The target is a YCII-related domain-containing protein from Micrococcales, or possibly one domain of it.

Target sequence: MIAVIASFTDDPARLELRPRHRERLVELHEQGLVVAAGPFGDQSGSLVLFDTDDLDEVRAAIDADPYYSAPGVTVETIQPWSIIAGAIG

The binder is a 119-residue nanobody, numbered sequentially rather than by an antibody scheme.

Starting sequence: EVKLVESGGGLVQPGGSLRLSCAASGFTVSFGIMGWYRQTPGKQRDLVADIRASGTTNYGDSVKGRFTISRDNTKNTVYLQMNSLKPEDTAVYYCARRRIVGGLEIFYWGQGTQVTVSS

Predicted complex (target, then binder):
Amino acid sequence: MIAVIASFTDDPARLELRPRHRERLVELHEQGLVVAAGPFGDQSGSLVLFDTDDLDEVRAAIDADPYYSAPGVTVETIQPWSIIAGAIG
Amino acid sequence: EVKLVESGGGLVQPGGSLRLSCAASGFTVSFGIMGWYRQTPGKQRDLVADIRASGTTNYGDSVKGRFTISRDNTKNTVYLQMNSLKPEDTAVYYCARRRIVGGLEIFYWGQGTQVTVSS
């Protein structure tokens, strides 16, 4: 798996793009690329877990989503991640 | 559901050309690894060409310079342009999606399309 963490600031451009971004996350989940996605409890950022070992697949998905290049969104982390305990999805 | 549907196979004379198409559904072709493989009876499927999310391409040695893999992201479709065809290119051609998940390669295959190069 690959974890993507983004941070947010209060910018109208981010909020305008958020509904389409959420629809896209649901689509990618239905396609099996995204295992889970959601905001942090304080709404300061987000976590998306990709079910792939291919960083290029994750980068392609991020580059295709205008939310990640919008003012008020910063991609902080794109990092391989493994489950040692528990299950998700 | 992942579906891959090949088309464009047929009978062609040596030196001729064909263009194969692979229409994909259930995933986005431009985000992952797509490829063409071919198989003759009694043998394993051999890599012909693949294309990665980055657009980087790889070709089998016997087809370099004659075949070109490409994709059209608006149609979610992968192509194989086959030029200067030889009798040795006669095979069933398969479109494949290749994923690397949990340290494993996972392949999704189409049904295949026959290419026959004969006088």
């Amino acid at each position: 798996m690959i974890a993507v963490i983004a941070s947010f600031t209060d910018d109208p451009a981010r909020l305008e793009l958020r509904p389409r971004h959420r629809e896209r996350l649901v689509e990618l989940h239905e396609q099996g690329l995204v295992v889970a996605a959601g905001p942090f409890g304080d709404q300061s950022g987000s976590l998306v877990l990709f079910d792939t070992d291919d960083l290029d697949e994750v980068r392609a998905a991020i580059d295709a989503d205008p939310y990640y290049s919008a003012p008020g969104v910063t991609v902080e982390t794109i990092q391989p991640w493994s489950i040692i305990a528990g299950a998700i999805g | 559901e992942v579906k891959l549907v090949e088309s464009g196979g047929g009978l062609v004379q040596p030196g001729g050309s064909l263009r194969l198409s692979c229409a994909a559904s259930g995933f986005t072709v431009s985000f992952g690894i797509m490829g063409w493989y071919r198989q003759t009876p009694g043998k394993q499927r051999d890599l012909v060409a693949d294309i990665r999310a980055s657009g980087t391409t790889n070709y089998g040695d016997s087809v370099k310079g004659r075949f070109t893999i490409s994709r059209d992201n608006t149609k979610n479709t992968v192509y194989l342009q086959m030029n200067s065809l030889k009798p040795e290119d006669t095979a069933v051609y398969y479109c494949a999606r290749r994923r690397i998940v949990g340290g494993l390669e996972i392949f999704y295959w189409g049904q295949g399309t026959q290419v026959t190069v004969s006088s």

The site on the target includes helical residues Leu28, Gln31, Asp56, Glu57, Ala60 and Ala61, and loop residues Gly32, Leu33 and Asp51 through Asp54. All structures and binding effects here come from evaluating computer-modelled interfaces, not from measurements. Each design is compared with its parent, the best design so far.

## Design 1: V101K

The binder's Val101, in CDR3, only grazes target Asp51, Thr52 and Asp53. What does lysine do here?

Prediction: The mutation is predicted to stabilize the complex and is carried forward. Lys101 rests against target Asp51 and Thr52 and forms a salt bridge with Asp51. That charge pairing probably outweighs binder Ile100's lost packing against target Asp53.

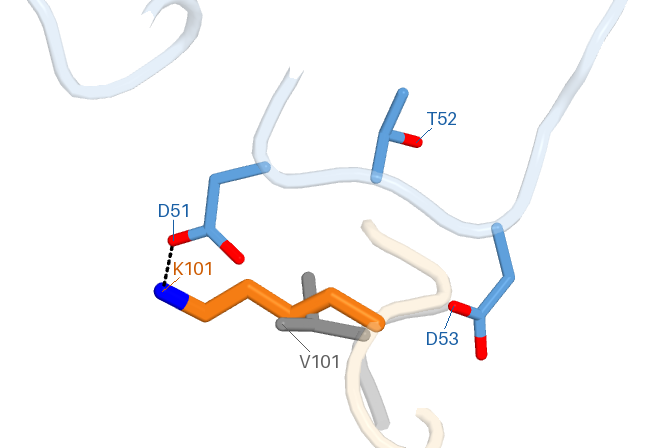
V101K beside target Asp51, Thr52 and Asp53, with the old side chain gray, the new one orange and target residues blue. In every panel, a dashed line is a polar contact in that particular model; some don't hold up in repeat predictions, and the text doesn't count them.

## Design 2: R99Y

Arg99 in CDR3 hydrogen-bonds to the target's Asp51 backbone and forms a salt bridge with its Glu57. Can tyrosine substitute?

Prediction: Strong destabilization is expected, with no reliable pose. Tyrosine lacks the positive charge that presumably suits this acidic surface.

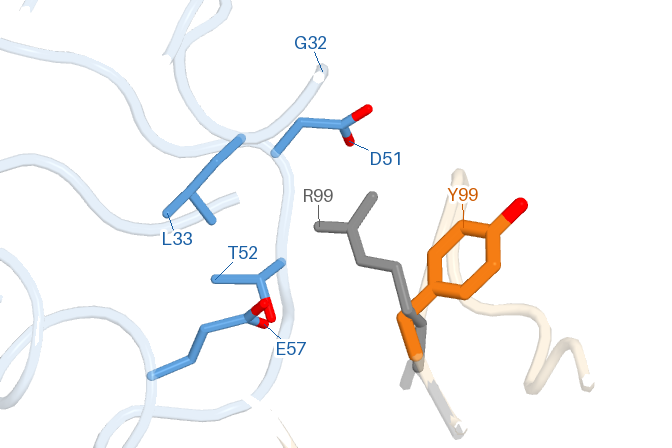
R99Y overlaid on the parent's pose, near target Asp51 and Glu57.

## Design 3: F31L

Phe31 in CDR1 lies against target Leu28, Ala60, Ala61 and Ala64. How does the smaller leucine compare?

Prediction: Leucine is predicted to stabilize the complex and joins the parent. It contacts target Leu33, Ala60 and Ala61. Binder Thr28, Ala53 and Ser54 gain contacts with target Gln31, Glu57 and Asp56, respectively, although binder Arg99 loses its salt bridge. Less bulk may let neighboring residues settle closer.

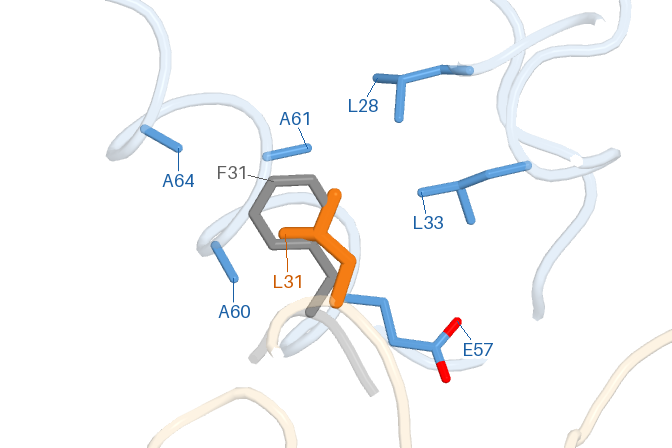
F31L among target Leu28, Leu33, Ala60, Ala61 and Ala64.

## Design 4: L31E

Binder Leu31 now touches target Leu33, Ala60 and Ala61. What if it becomes glutamate?

Prediction: The modelled complex is greatly destabilized, and its geometry is uncertain. Burying a negative charge against nonpolar side chains is probably costly.

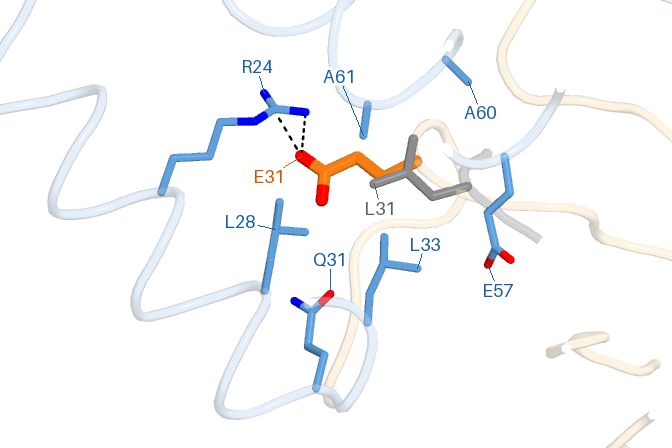
L31E with target Leu28, Leu33, Glu57, Ala60 and Ala61.

## Design 5: R98H

Arg98 in CDR3 makes only marginal contact with target Glu57. Does histidine change anything?

Prediction: Computed stability is essentially unchanged, so the parent stays. Histidine is just as peripheral, suggesting that neither side chain contributes much.

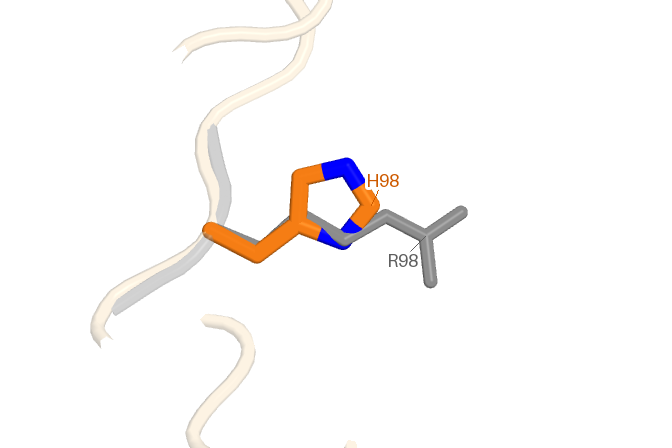
R98H, with no target residue close enough to draw.

## Design 6: T28H

Thr28 in CDR1 hydrogen-bonds to target Gln31 through both backbone and side chain. What follows from histidine here?

Prediction: This mutation is predicted to destabilize the complex sharply. His28 merely brushes target Leu28 and Gln31, and the missing hydrogen bonds are the likely cause.

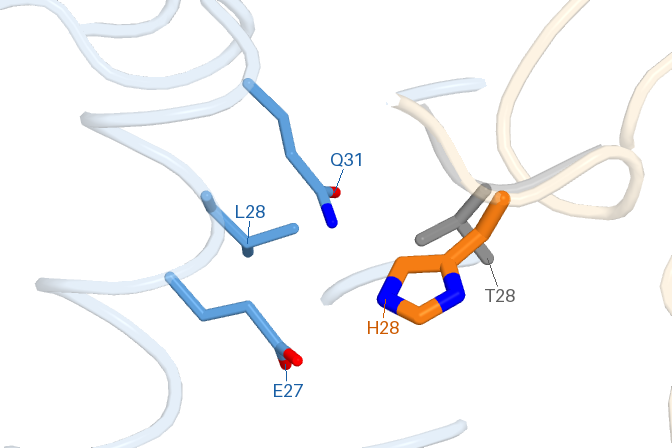
T28H near target Glu27, Leu28 and Gln31.

## Design 7: L31Y

How does tyrosine fare in place of binder Leu31, which meets target Leu33, Ala60 and Ala61?

Prediction: Tyrosine is expected to destabilize the complex. It touches the same residues that phenylalanine does. Binder Arg99 regains its bridge to target Glu57 but loses a hydrogen bond to the target's Gly32 backbone, while binder Ala53 and Ser54 lose packing. An aromatic ring may hold CDR2 away.

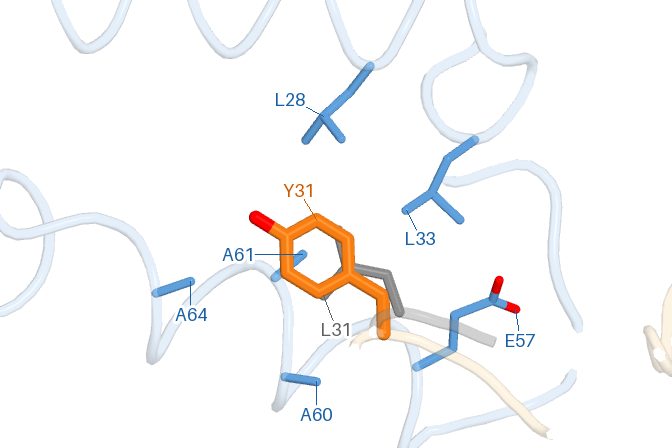
L31Y against target Leu28, Ala60, Ala61 and Ala64.

## Design 8: G32S and R98L

Gly32 in CDR1 and Arg98 in CDR3 each scarcely reach target Glu57. What happens when they become serine and leucine?

Prediction: Together they are predicted to stabilize the complex, and both are kept. Neither engages Glu57 further, but salt bridges appear from binder Arg52 to target Asp54 and from binder Arg99 to target Asp51. The benefit may come through loop positioning, and this design cannot assign it to either mutation.

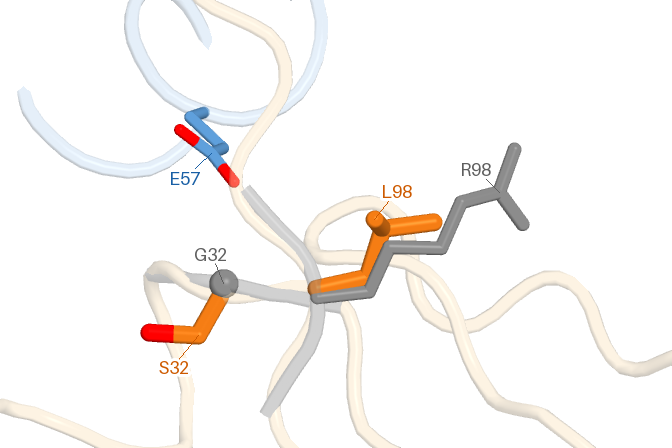
G32S and R98L with target Glu57.

## Design 9: G103Q

The backbone of Gly103 in CDR3 hydrogen-bonds to target Asp53. What does adding a glutamine side chain do?

Prediction: A large loss of stability is computed, with no dependable pose. The loop may need glycine's conformational freedom to face Asp53.

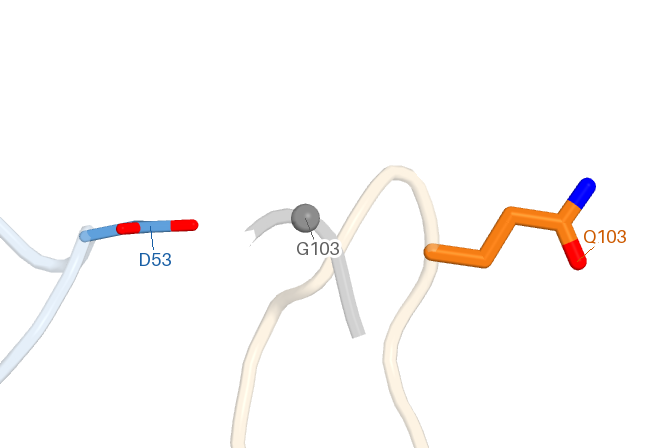
G103Q overlaid on the parent's pose, beside target Asp53.

## Design 10: A53F

Ala53 in CDR2 sits against target Asp56 and Glu57. How does phenylalanine suit this spot?

Prediction: It is predicted to destabilize the complex severely, and the binder cannot be placed with confidence. The ring is probably too large to fit against the helix.

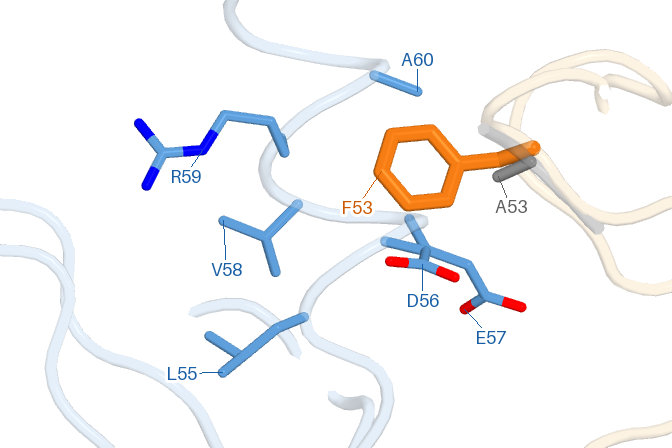
A53F overlaid on the parent's pose, along target Leu55 through Ala60.

## Design 11: K101N

Binder Lys101 lies against target Asp51 and forms a salt bridge with it. Can asparagine take its place?

Prediction: The complex is expected to be far less stable, and no clear pose emerges. Shorter and neutral, asparagine cannot supply the salt bridge, which likely explains the loss.

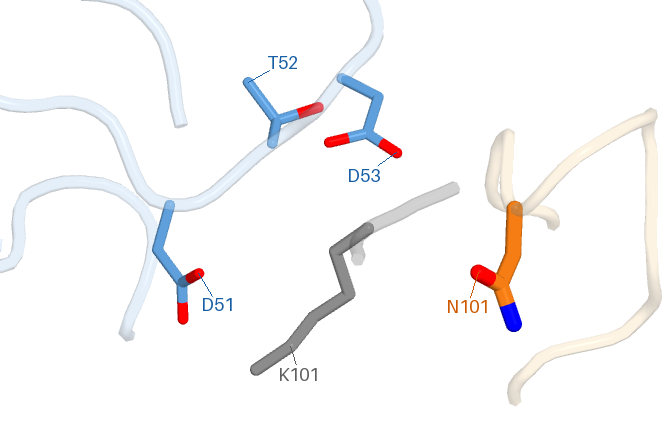
K101N overlaid on the parent's pose, by target Asp51, Thr52 and Asp53.

## Design 12: F27L and A53F

Phe27 in CDR1 skims target Gln31, while binder Ala53 contacts target Asp56 and Glu57. What comes of pairing leucine at 27 with phenylalanine at 53?

Prediction: The pair is predicted to destabilize the complex greatly, leaving the pose unresolved. A53F does that alone, so L27's own effect is unknown beyond its failure to compensate.

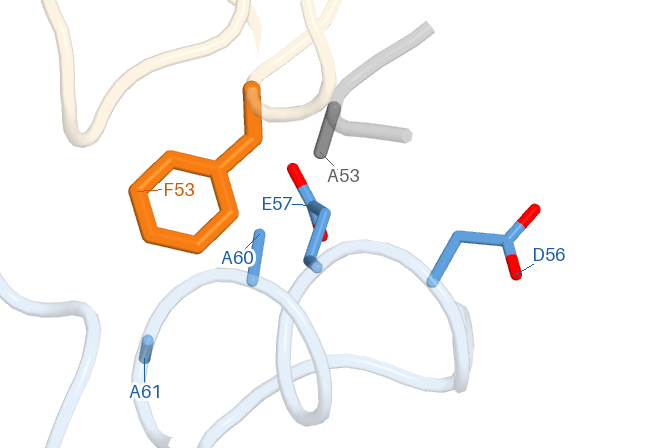
A53F with target Asp56, Glu57, Ala60 and Ala61.

## Design 13: I100L

Ile100 in CDR3 uses its backbone to hydrogen-bond with target Thr52 and the Asp53 backbone. Does switching to its isomer, leucine, matter?

Prediction: Leucine strongly destabilizes the modelled complex, and no trustworthy pose is found. Backbone contacts do not explain this, though isoleucine's branching near the main chain may help shape the loop.

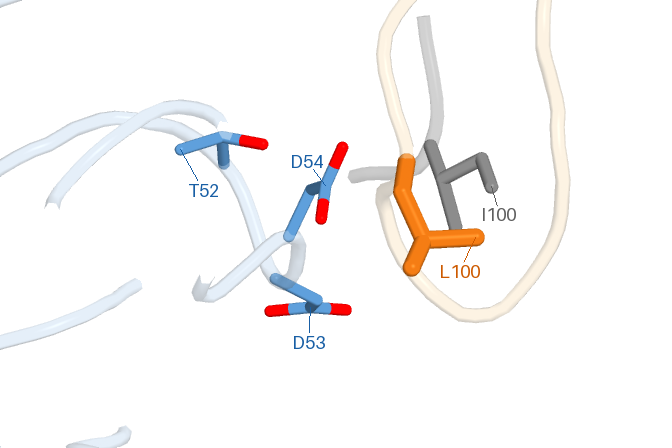
I100L near target Thr52, Asp53 and Asp54.

## Design 14: I100Y

What about tyrosine at binder Ile100, whose backbone bonds to target Thr52 and Asp53?

Prediction: Destabilization is predicted, though less than with leucine. The backbone bonds survive, but binder Arg99 loses its salt bridge to target Asp51. Tyrosine also lacks isoleucine's branching and may shift the loop.

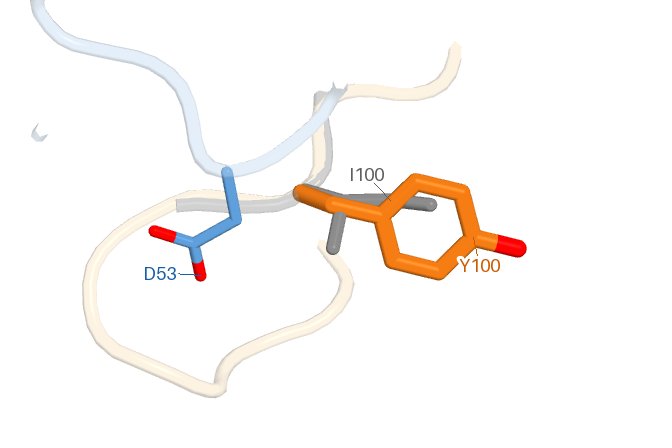
I100Y beside target Asp53.

## Design 15: A53K

Binder Ala53 touches target Asp56 and Glu57. How does lysine fare beside these acids?

Prediction: Lysine is expected to destabilize the complex heavily, with no convincing pose. Its charge is complementary, but there is probably too little room for it.

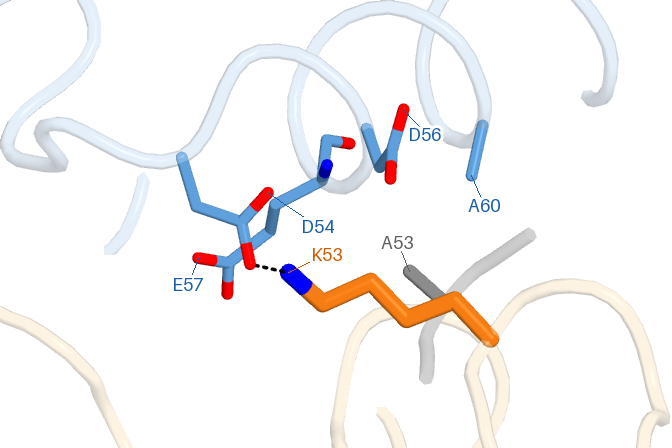
A53K among target Asp54, Asp56, Glu57 and Ala60.

## Design 16: L98H

Binder Leu98 hardly contacts target Glu57. What does histidine do in this parent?

Prediction: Predicted stability stays about level, and leucine remains. His98 is equally marginal, though binder Arg99 loses its bridge to target Asp51. With design 5, this hints that G32S matters more than R98L, but G32S is not tested alone.

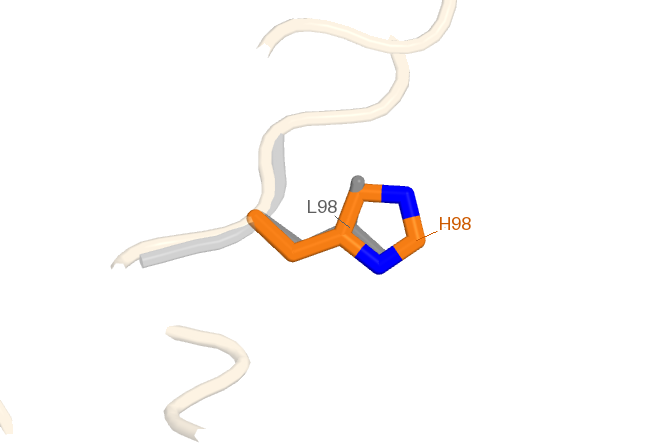
L98H, with no target residue near enough to show.

## Design 17: A53S

Serine adds a hydroxyl to binder Ala53, which rests on target Asp56 and Glu57. What is the effect?

Prediction: The complex is predicted to be greatly destabilized. Ser53 hydrogen-bonds to both residues' backbones, but binder Arg52 loses its salt bridges to target Asp54 and Asp56, as does binder Arg99 to target Asp51. Accommodating the hydroxyl may displace these pairs.

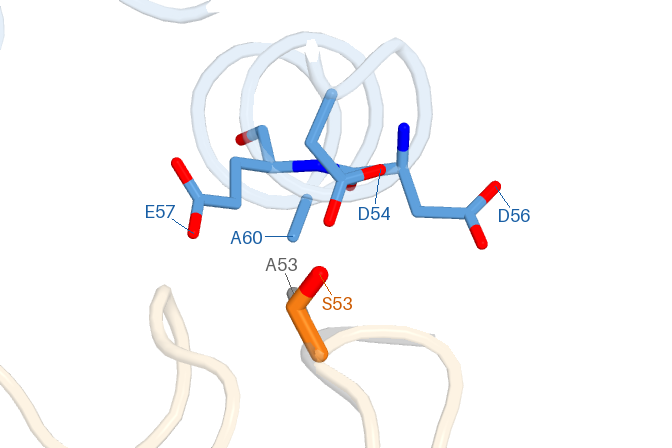
A53S with target Asp54, Asp56, Glu57 and Ala60.

## Design 18: I100K and K101N

Binder Ile100 makes backbone bonds to target Thr52 and Asp53, and binder Lys101 pairs with target Asp51. What if lysine moves to 100, with asparagine at 101?

Prediction: Severe destabilization is computed, without a reliable pose. K101N alone does likewise, so the relocated charge apparently cannot compensate.

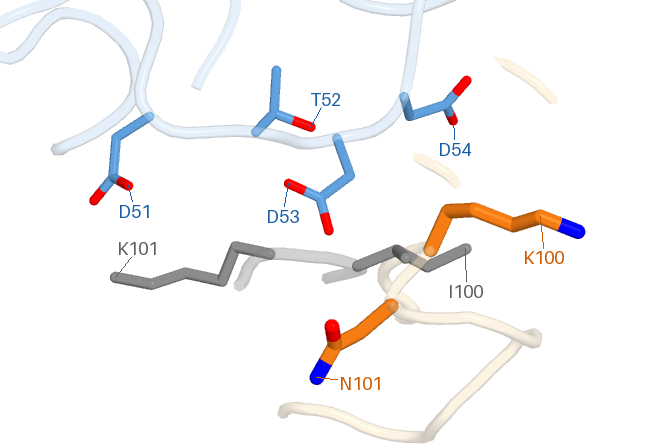
I100K and K101N overlaid on the parent's pose, by target Asp51 through Asp54.

## What the predictions favor

Design 8 is the best overall. With F31L, G32S, R98L and V101K, it is predicted to form a far more stable complex than the starting nanobody.

Final sequence: EVKLVESGGGLVQPGGSLRLSCAASGFTVSLSIMGWYRQTPGKQRDLVADIRASGTTNYGDSVKGRFTISRDNTKNTVYLQMNSLKPEDTAVYYCARLRIKGGLEIFYWGQGTQVTVSS

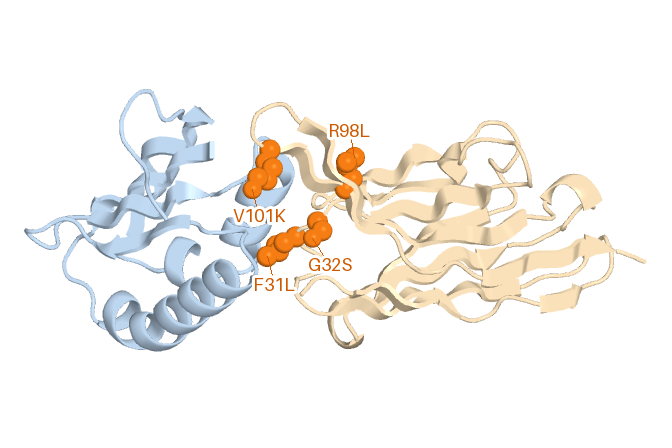
The final complex, with the target pale blue, the binder pale orange and side chains that differ from the start as orange spheres.

Against the target's acidic stretch, the predictions favor precisely placed positive charges: binder Arg99 and Lys101 at target Asp51, and binder Arg52 at target Asp54 and Asp56. The backbones of binder Ile100, Gly102 and Gly103 hold target Asp53, with isoleucine preferred at 100 and glycine at 103.

Against the helices, they favor a medium, nonpolar leucine at binder position 31, a hydrogen-bonding threonine at 28 and a small alanine at 53. Position 98 tolerates varied side chains. The changes to avoid are an acid or aromatic ring at 31, histidine at 28, added bulk or polarity at 53, and loss of charge at 99 or 101.